# Reading a minibinder's interface with a Moraxella bovoculi DUF2591 protein

Target, the DUF2591 domain-containing protein: MNELTPQEALQAIADGKKLEYKFNKEKDWRIFRPLDNGVTIGDVLVRRFIFRLAQEMITVGDVSFPKPESEPLEVGTVYWVAAPTHQYYSSITTFIWGNGRDDKRYLQRGFVHLTRDAAIQHAKALVKLSGGSIDAE

Starting design, a 93-residue minibinder: SLTHFMADGRALRATVEDGKVTARIYASPNEDNPLKESEPYPVASDGVTPRIRSISDDSENTAIVSITLDRDGDTTTRSYALDLKKMTFRQLN

Predicted complex (target, then binder):
């Protein structure tokens, strides 16, 4: 998960982005609600709270997975592909968006993610939706 | 360039410069100094612009680097195997 720098967090707050936050030393993330949460600019600048962009989820029945990207990426953007048939549930491949035929196809089919963890979660969800099981760790 | 986080925790960075690809392996994504570095390997001739397309683990000893070759909008993609012990490339297709 990519933690935002203080400046990135302040910009994301100003832009109205959906965010999660936590106390610096805690592990669990909470949804940031700017009108309800008492977070000051100073708190962000001294890293009392750490922020990240919220991961939008799709839920089908009792299965949830991160929403894949739906718009073409900027050329040069690094991405991953959900791969439910792979040993590790994601492609073990790191891609760069080049606006090519394969890039567009992966996007159109709803398999493109900006983090590897999101691609893995999506692939595991697809296995479950297909009636399959996830390998034990 | 493109940096790939390998399954074993190392980072593999591929860079294209002057029509050649160079690979570097780092102990972790946060390291500035590589553990290993390949010799530059030719992937494109004059008039062809190479771009890294993707990097994947093939095995503990092999990575696959895919490179798009662009000549005036006409593109093809070639795959190269990188031997992670010898740090040598070979063309696959």
């Amino acid at each position: 998960m990519n933690e935002l720098t203080p400046q990135e967090a302040l910009q994301a707050i100003a832009d109205g982005k959906k965010l999660e936050y936590k106390f610096n030393k805690e592990k669990d993330w909470r949804i940031f609600r700017p009108l309800d949460n008492g977070v000051t600019i100073g708190d962000v600048l001294v890293r009392r709270f750490i922020f990240r962009l919220a991961q939008e989820m799709i839920t089908v029945g009792d299965v949830s997975f991160p929403k894949p990207e739906s718009e073409p990426l900027e050329v040069g953007t690094v991405y991953w592909v959900a791969a439910p048939t792979h040993q590790y549930y994601s492609s073990i491949t790191t891609f760069i968006w080049g606006n090519g035929r394969d890039d567009k196809r992966y996007l159109q089919r709803g398999f493109v993610h900006l983090t590897r963890d999101a691609a893995i979660q999506h692939a595991k969800a697809l296995v479950k939706l297909s009636g399959g099981s996830i390998d034990a760790e | 360039s493109l940096t790939h986080f390998m399954a074993d925790g190392r980072a593999l960075r591929a860079t294209v410069e002057d029509g050649k690809v160079t690979a570097r392996i780092y102990a972790s994504p946060n390291e500035d100094n590589p553990l290993k570095e390949s010799e530059p390997y030719p992937v494109a001739s004059d008039g062809v612009t190479p771009r890294i397309r993707s990097i994947s683990d093939d095995s503990e000893n092999t990575a696959i680097v895919s490179i798009t070759l662009d000549r005036d909008g006409d593109t093809t993609t070639r795959s190269y195997a990188l031997d992670l012990k010898k740090m040598t490339f070979r063309q696959l297709n």

The site centres on a target strand carrying Thr94, Phe95 and Ile96, with the loop residues Ile92 and Thr93 just before it. The binder's fifth strand pairs with this stretch backbone to backbone, and its first strand adds side-chain contacts. Every structure and binding outcome here is a computational estimate, and none has been measured.

Each step mutates the parent, meaning the best design so far. All mutations are in the binder.

## The first strand and its partners on the fifth

Step 1. Binder Leu2 rests against target Val78, Thr94 and Ile96. What happens with the larger, aromatic side chain of p.Leu2Phe?

Prediction: The modelled interface deteriorates, and the binder can no longer be placed with confidence. A rigid ring may fit poorly among these branched side chains. The starting design remains the parent.

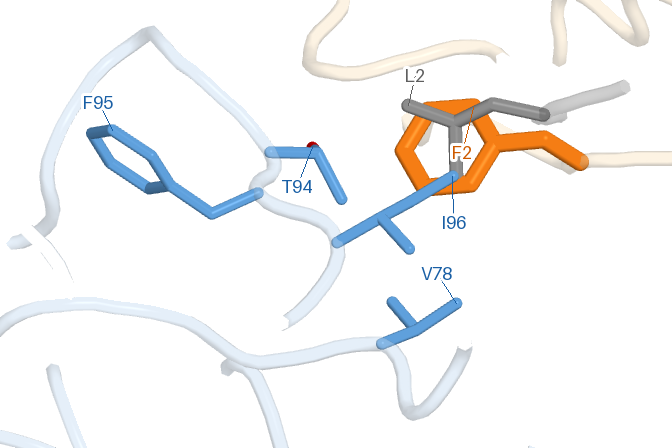
The p.Leu2Phe mutation beside target Val78, Thr94, Phe95 and Ile96, with the old side chain gray, the new one orange and target residues blue. In every panel, a dashed line is a polar contact in that particular model; the discussion ignores those that don't recur across predictions.

Step 2. Binder His4 packs and hydrogen-bonds against target Thr94, which also pairs with the backbone of binder Ile55. How do p.His4Tyr and p.Ile55Asn fare together?

Prediction: The pair worsens the modelled interface and is dropped. No reliable pose emerges. Tyrosine could misplace the hydrogen bond, and asparagine favors strands less than isoleucine does, but either might be responsible.

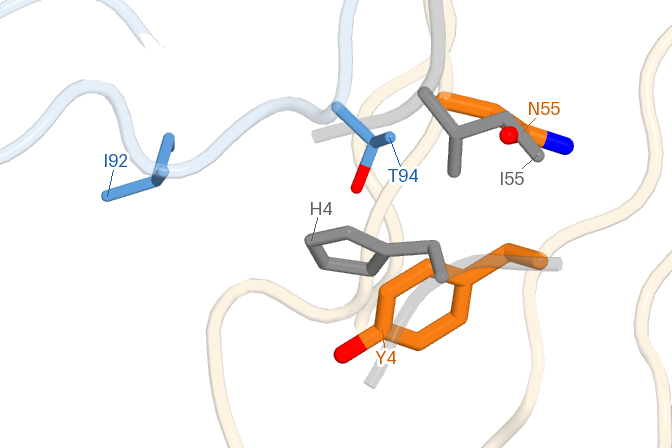
The p.His4Tyr and p.Ile55Asn mutations with target Ile92 and Thr94.

Step 3. Both p.Leu2Met and p.Ile55Val keep hydrophobic character, one at the target's Val78 and Ile96 patch, the other at the backbone pairing with Thr94. What follows?

Prediction: The modelled interface deteriorates, so neither is kept. The docking is uncertain. Hydrophobicity alone seems insufficient at one or both positions.

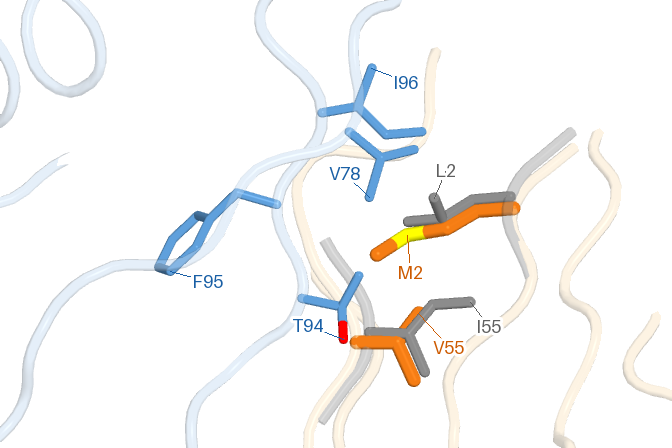
The p.Leu2Met and p.Ile55Val mutations with target Val78, Thr94, Phe95 and Ile96.

Step 4. Binder His4 contacts target Thr94, and binder Ser56 lies against target Ile92 and Thr93. What do p.His4Arg and p.Ser56Phe bring?

Prediction: A poorer modelled interface, and the parent stands. With no dependable pose, crowding by either larger side chain is only a possible explanation.

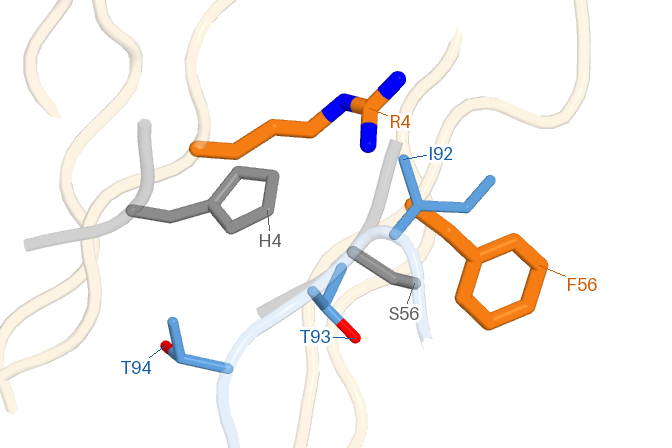
The p.His4Arg and p.Ser56Phe mutations with target Ile92, Thr93 and Thr94.

Step 5. Now p.Leu2His alters the contact with target Val78, Thr94 and Ile96, while p.Ser56Asn alters that with Ile92 and Thr93. How does this polar pair do?

Prediction: The modelled interface deteriorates and both are set aside. The binder's placement is unresolved. Histidine plausibly suits the hydrophobic patch poorly, though the asparagine may contribute.

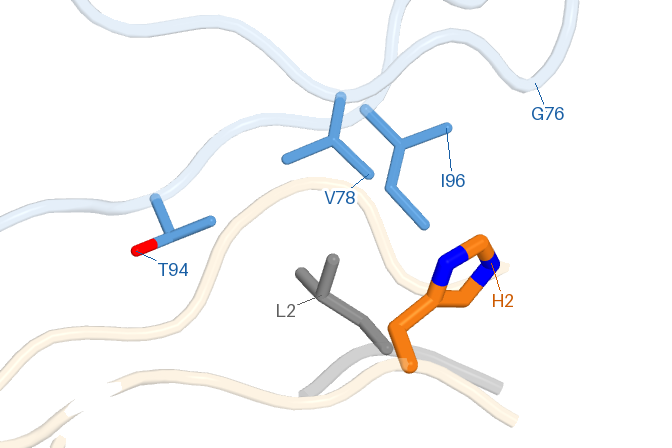
The p.Leu2His variant laid onto the parent's pose, with target Gly76, Val78, Thr94 and Ile96.

## The third strand and the flanks of the strand pairing

Step 6. Binder Ile25, in the third strand, has no lasting target contact. Does p.Ile25Val matter?

Prediction: The modelled interface holds about level, and the parent is retained. Valine also stays clear of the target. Binder Arg53 loses its hydrogen bond to target Tyr79, apparently at little cost.

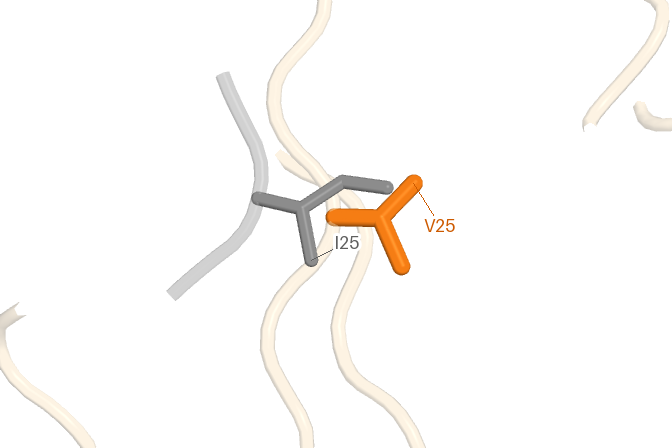
The p.Ile25Val mutation, with no target residue near enough to draw.

Step 7. Binder Ile52 leans on target Ile96. What comes of shortening it with p.Ile52Ala?

Prediction: The modelled interface improves greatly, making this the new parent. Alanine only grazes Ile96. Elsewhere, binder His4 now packs against target Ser91 and binder Asp57 hydrogen-bonds to it, while binder Ser56 leaves target Ile92. The gain may come from a shift toward Ser91 more than from alanine itself.

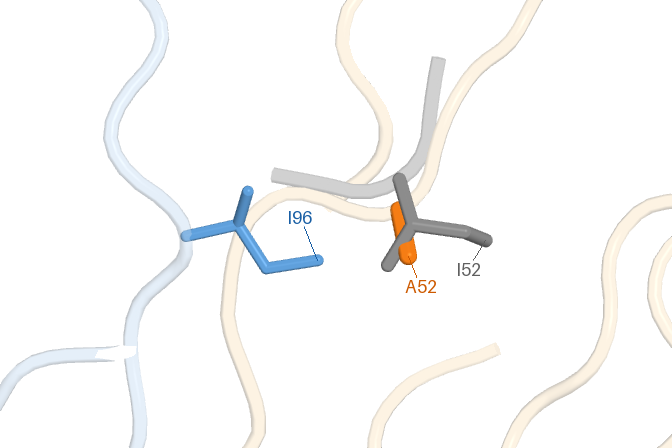
The p.Ile52Ala mutation with target Ile96.

Step 8. Binder Asp57 hydrogen-bonds to target Ser91. What does p.Asp57Tyr do there?

Prediction: It makes the modelled interface worse and is discarded. Tyrosine scarcely reaches Ser91, and binder His4 trades its packing on target Thr94 for a hydrogen bond to the backbone of target Ile92. The ring probably cannot present its hydroxyl where the serine needs it.

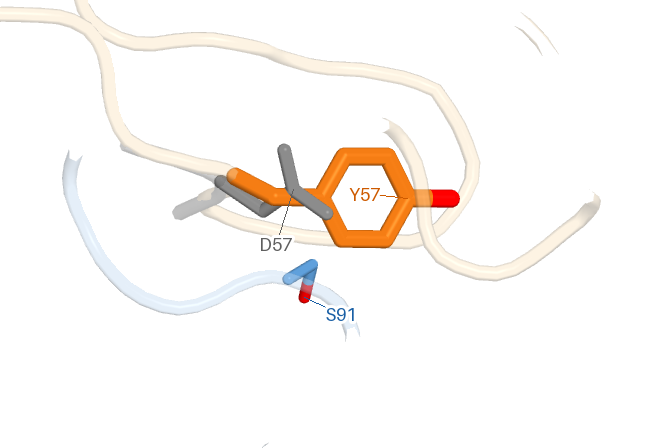
The p.Asp57Tyr mutation with target Ser91.

## Around the target's Ser91 loop and away from the site

Step 9. Binder Phe5 lies against target Arg116, whereas binder Arg78 makes no regular target contact. What results from p.Phe5Ile with p.Arg78Asn?

Prediction: The modelled interface improves, and both mutations pass into the parent. Ile5 just brushes target Ser90, and Asn78 stays off the target. These contacts do not explain the gain, and neither mutation can be credited alone.

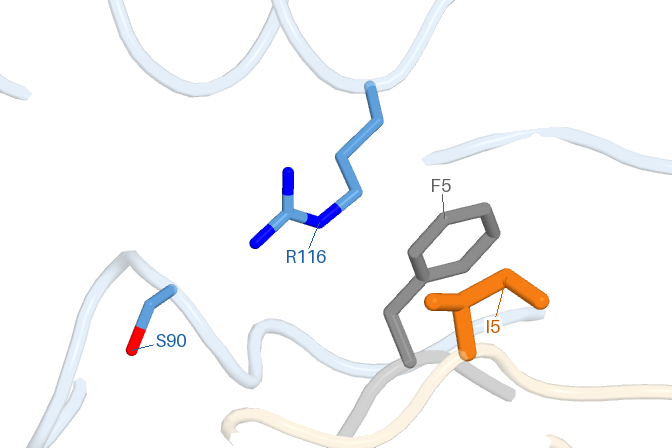
The p.Phe5Ile mutation with target Ser90 and Arg116.

Step 10. Binder Ser45 sits in a loop without steady target contact. What about adding a negative charge with p.Ser45Asp?

Prediction: Little changes in the modelled interface, so the serine stays. Aspartate finds no target partner, which probably explains the indifference, although binder Ile5 now meets target Arg116.

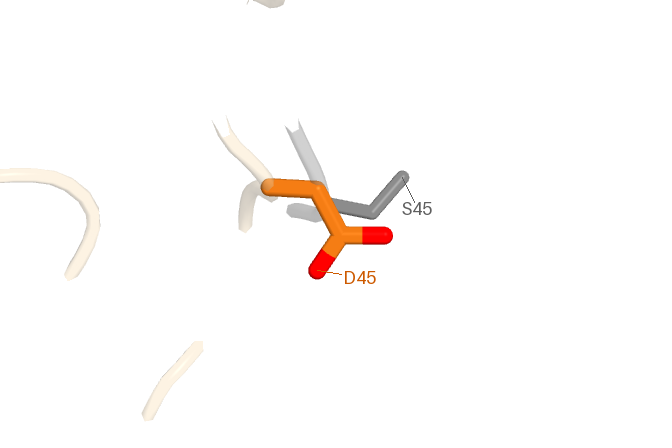
The p.Ser45Asp mutation, with no target residue close enough to show.

Step 11. Binder Ala11, in the second strand, has no consistent contact with the target either. What is the effect of p.Ala11Gly?

Prediction: The modelled interface is essentially unchanged, and the mutation is not adopted. Glycine makes no contact. Target Ser91 gains hydrogen bonds with binder His4 and the backbones of binder Ile5 and Ala7, so added bonds need not bring a better result.

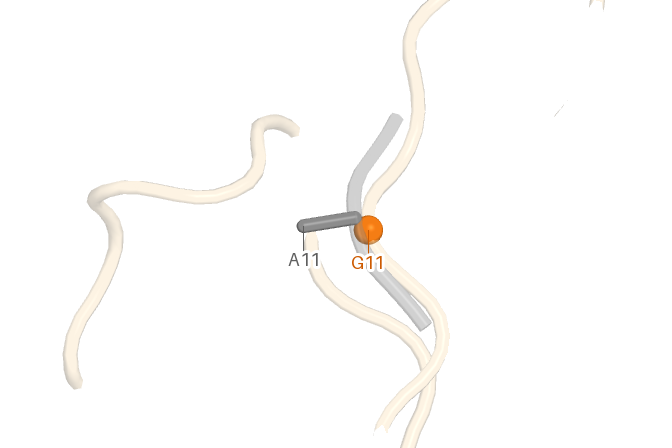
The p.Ala11Gly mutation, with no target residue in drawing range.

Step 12. In the parent, binder Ala52 grazes target Ile96 and binder Asp57 rests against target Ser91. Where do p.Ala52Ile and p.Asp57Gln lead?

Prediction: To an improved modelled interface and a new parent. Gln57 hydrogen-bonds to Ser91, as do binder His4 and the backbone of binder Ile5, and His4 also packs against target Thr93. The restored Ile52 hardly touches Ile96, so a small residue there is evidently not required. Glutamine's longer, flexible amide may suit Ser91, but this step does not isolate it.

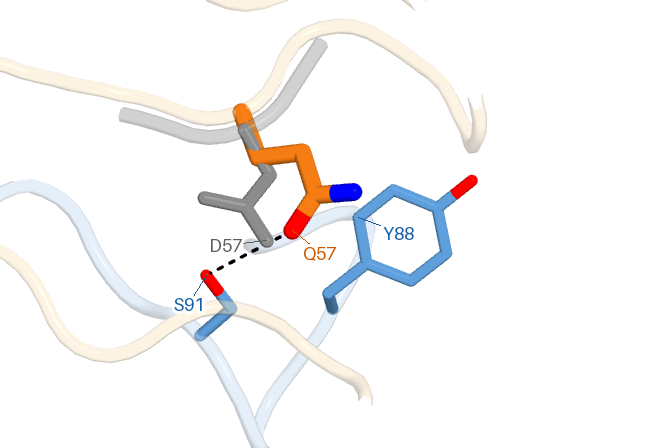
The p.Asp57Gln mutation with target Tyr88 and Ser91.

## The two contact strands and their surroundings

Step 13. Binder Leu2 still nestles against target Val78, Thr94 and Ile96. How does this parent respond to p.Leu2Asp?

Prediction: The modelled interface deteriorates sharply, and leucine stays. No trustworthy pose remains. A carboxylate here would probably shed water without finding a compensating charge, while giving up leucine's packing.

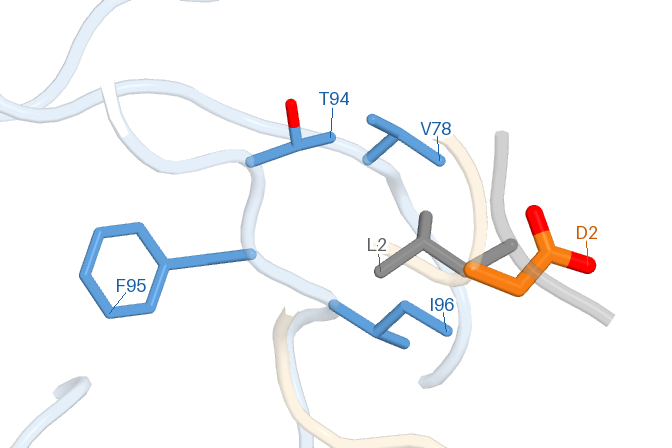
The p.Leu2Asp variant laid onto the parent's pose, with target Val78, Thr94, Phe95 and Ile96.

Step 14. Binder Lys20, in the third strand, does not steadily touch the target. What does p.Lys20Arg change?

Prediction: The modelled interface is much the same, and so the parent stands. Arginine keeps the charge and likewise misses the target, presumably leaving it little to affect.

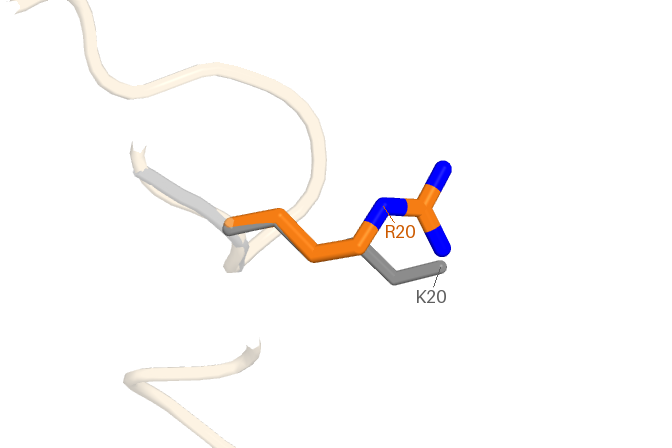
The p.Lys20Arg mutation, with no target residue near enough to appear.

Step 15. Binder Ile55 bonds to target Thr94 through the backbone. What happens when p.Ile55Phe changes its side chain?

Prediction: A large deterioration in the modelled interface rules it out. The pairing with Thr94 survives, but binder Glu60 loses its backbone hydrogen bond to target Tyr88. Isoleucine's shape may help position the strand and the following loop, which would also fit the paired losses with asparagine and valine.

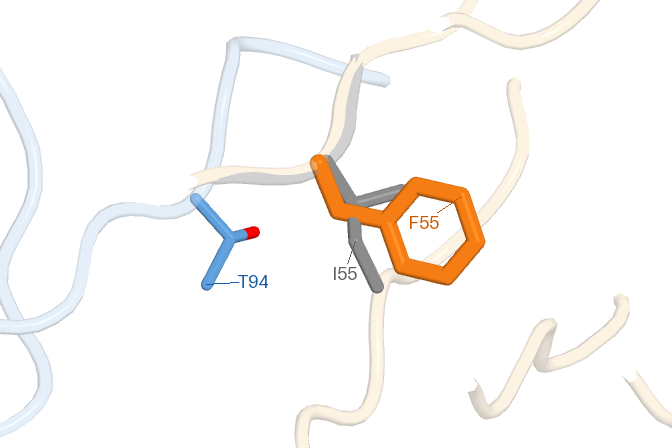
The p.Ile55Phe mutation with target Thr94.

Step 16. Binder Ile5 packs against target Arg116 and bonds to target Ser91 through its backbone, while binder Glu31 lacks a steady contact. How do p.Ile5Trp and p.Glu31Ala compare?

Prediction: The modelled interface stays about even, and neither is carried forward. Trp5 keeps both interactions and Ala31 makes none. Position 5 seems tolerant, perhaps because its hydrogen bond uses the backbone and either side chain can lie against arginine.

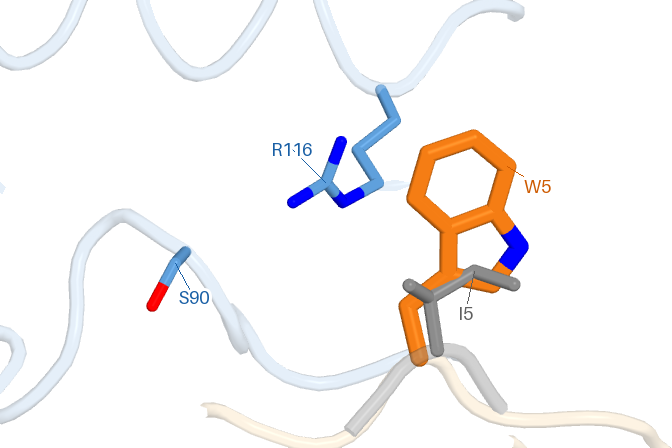
The p.Ile5Trp mutation with target Ser90 and Arg116.

## What the target asks of a binder

The best design comes from step 12. It differs from the start by p.Phe5Ile, p.Asp57Gln and p.Arg78Asn, and its predicted interface is far better and confidently modelled.

Final design: SLTHIMADGRALRATVEDGKVTARIYASPNEDNPLKESEPYPVASDGVTPRIRSISQDSENTAIVSITLDRDGDTTTNSYALDLKKMTFRQLN

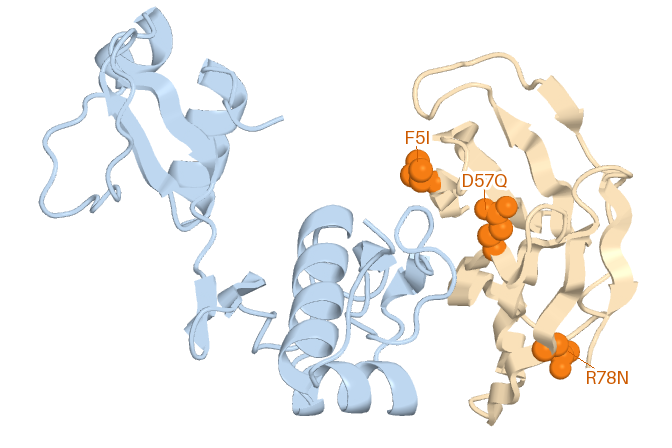
The whole final complex, with the target pale blue, the binder pale orange and side chains that differ from the start as orange spheres.

The predictions favor a binder strand paired with target Thr94 and Ile96, here through the backbones of Ile55 and Arg53. Binder Arg53 also forms a salt bridge with target Asp103, hydrogen-bonds to Tyr79 and, with binder Ser54, packs against Phe95. Positions 53 and 54 are never mutated, so their importance is inferred from contacts alone.

On the binder's first strand, the predictions favor leucine at position 2 against target Val78, Thr94 and Ile96. His4 bridges target Ser91 and Thr94, and the small Ser56 lies against target Thr93, though both are only replaced in paired mutations. Target Ser91 appears to suit a polar partner such as Gln57, supported by the backbones of binder Ile5 and Ala7. Position 5 accepts isoleucine or tryptophan, and position 52 can be alanine or isoleucine, depending on context.

The predictions argue against aspartate or phenylalanine at position 2, phenylalanine at 55 and tyrosine at 57. Single mutations away from the site make little modelled difference.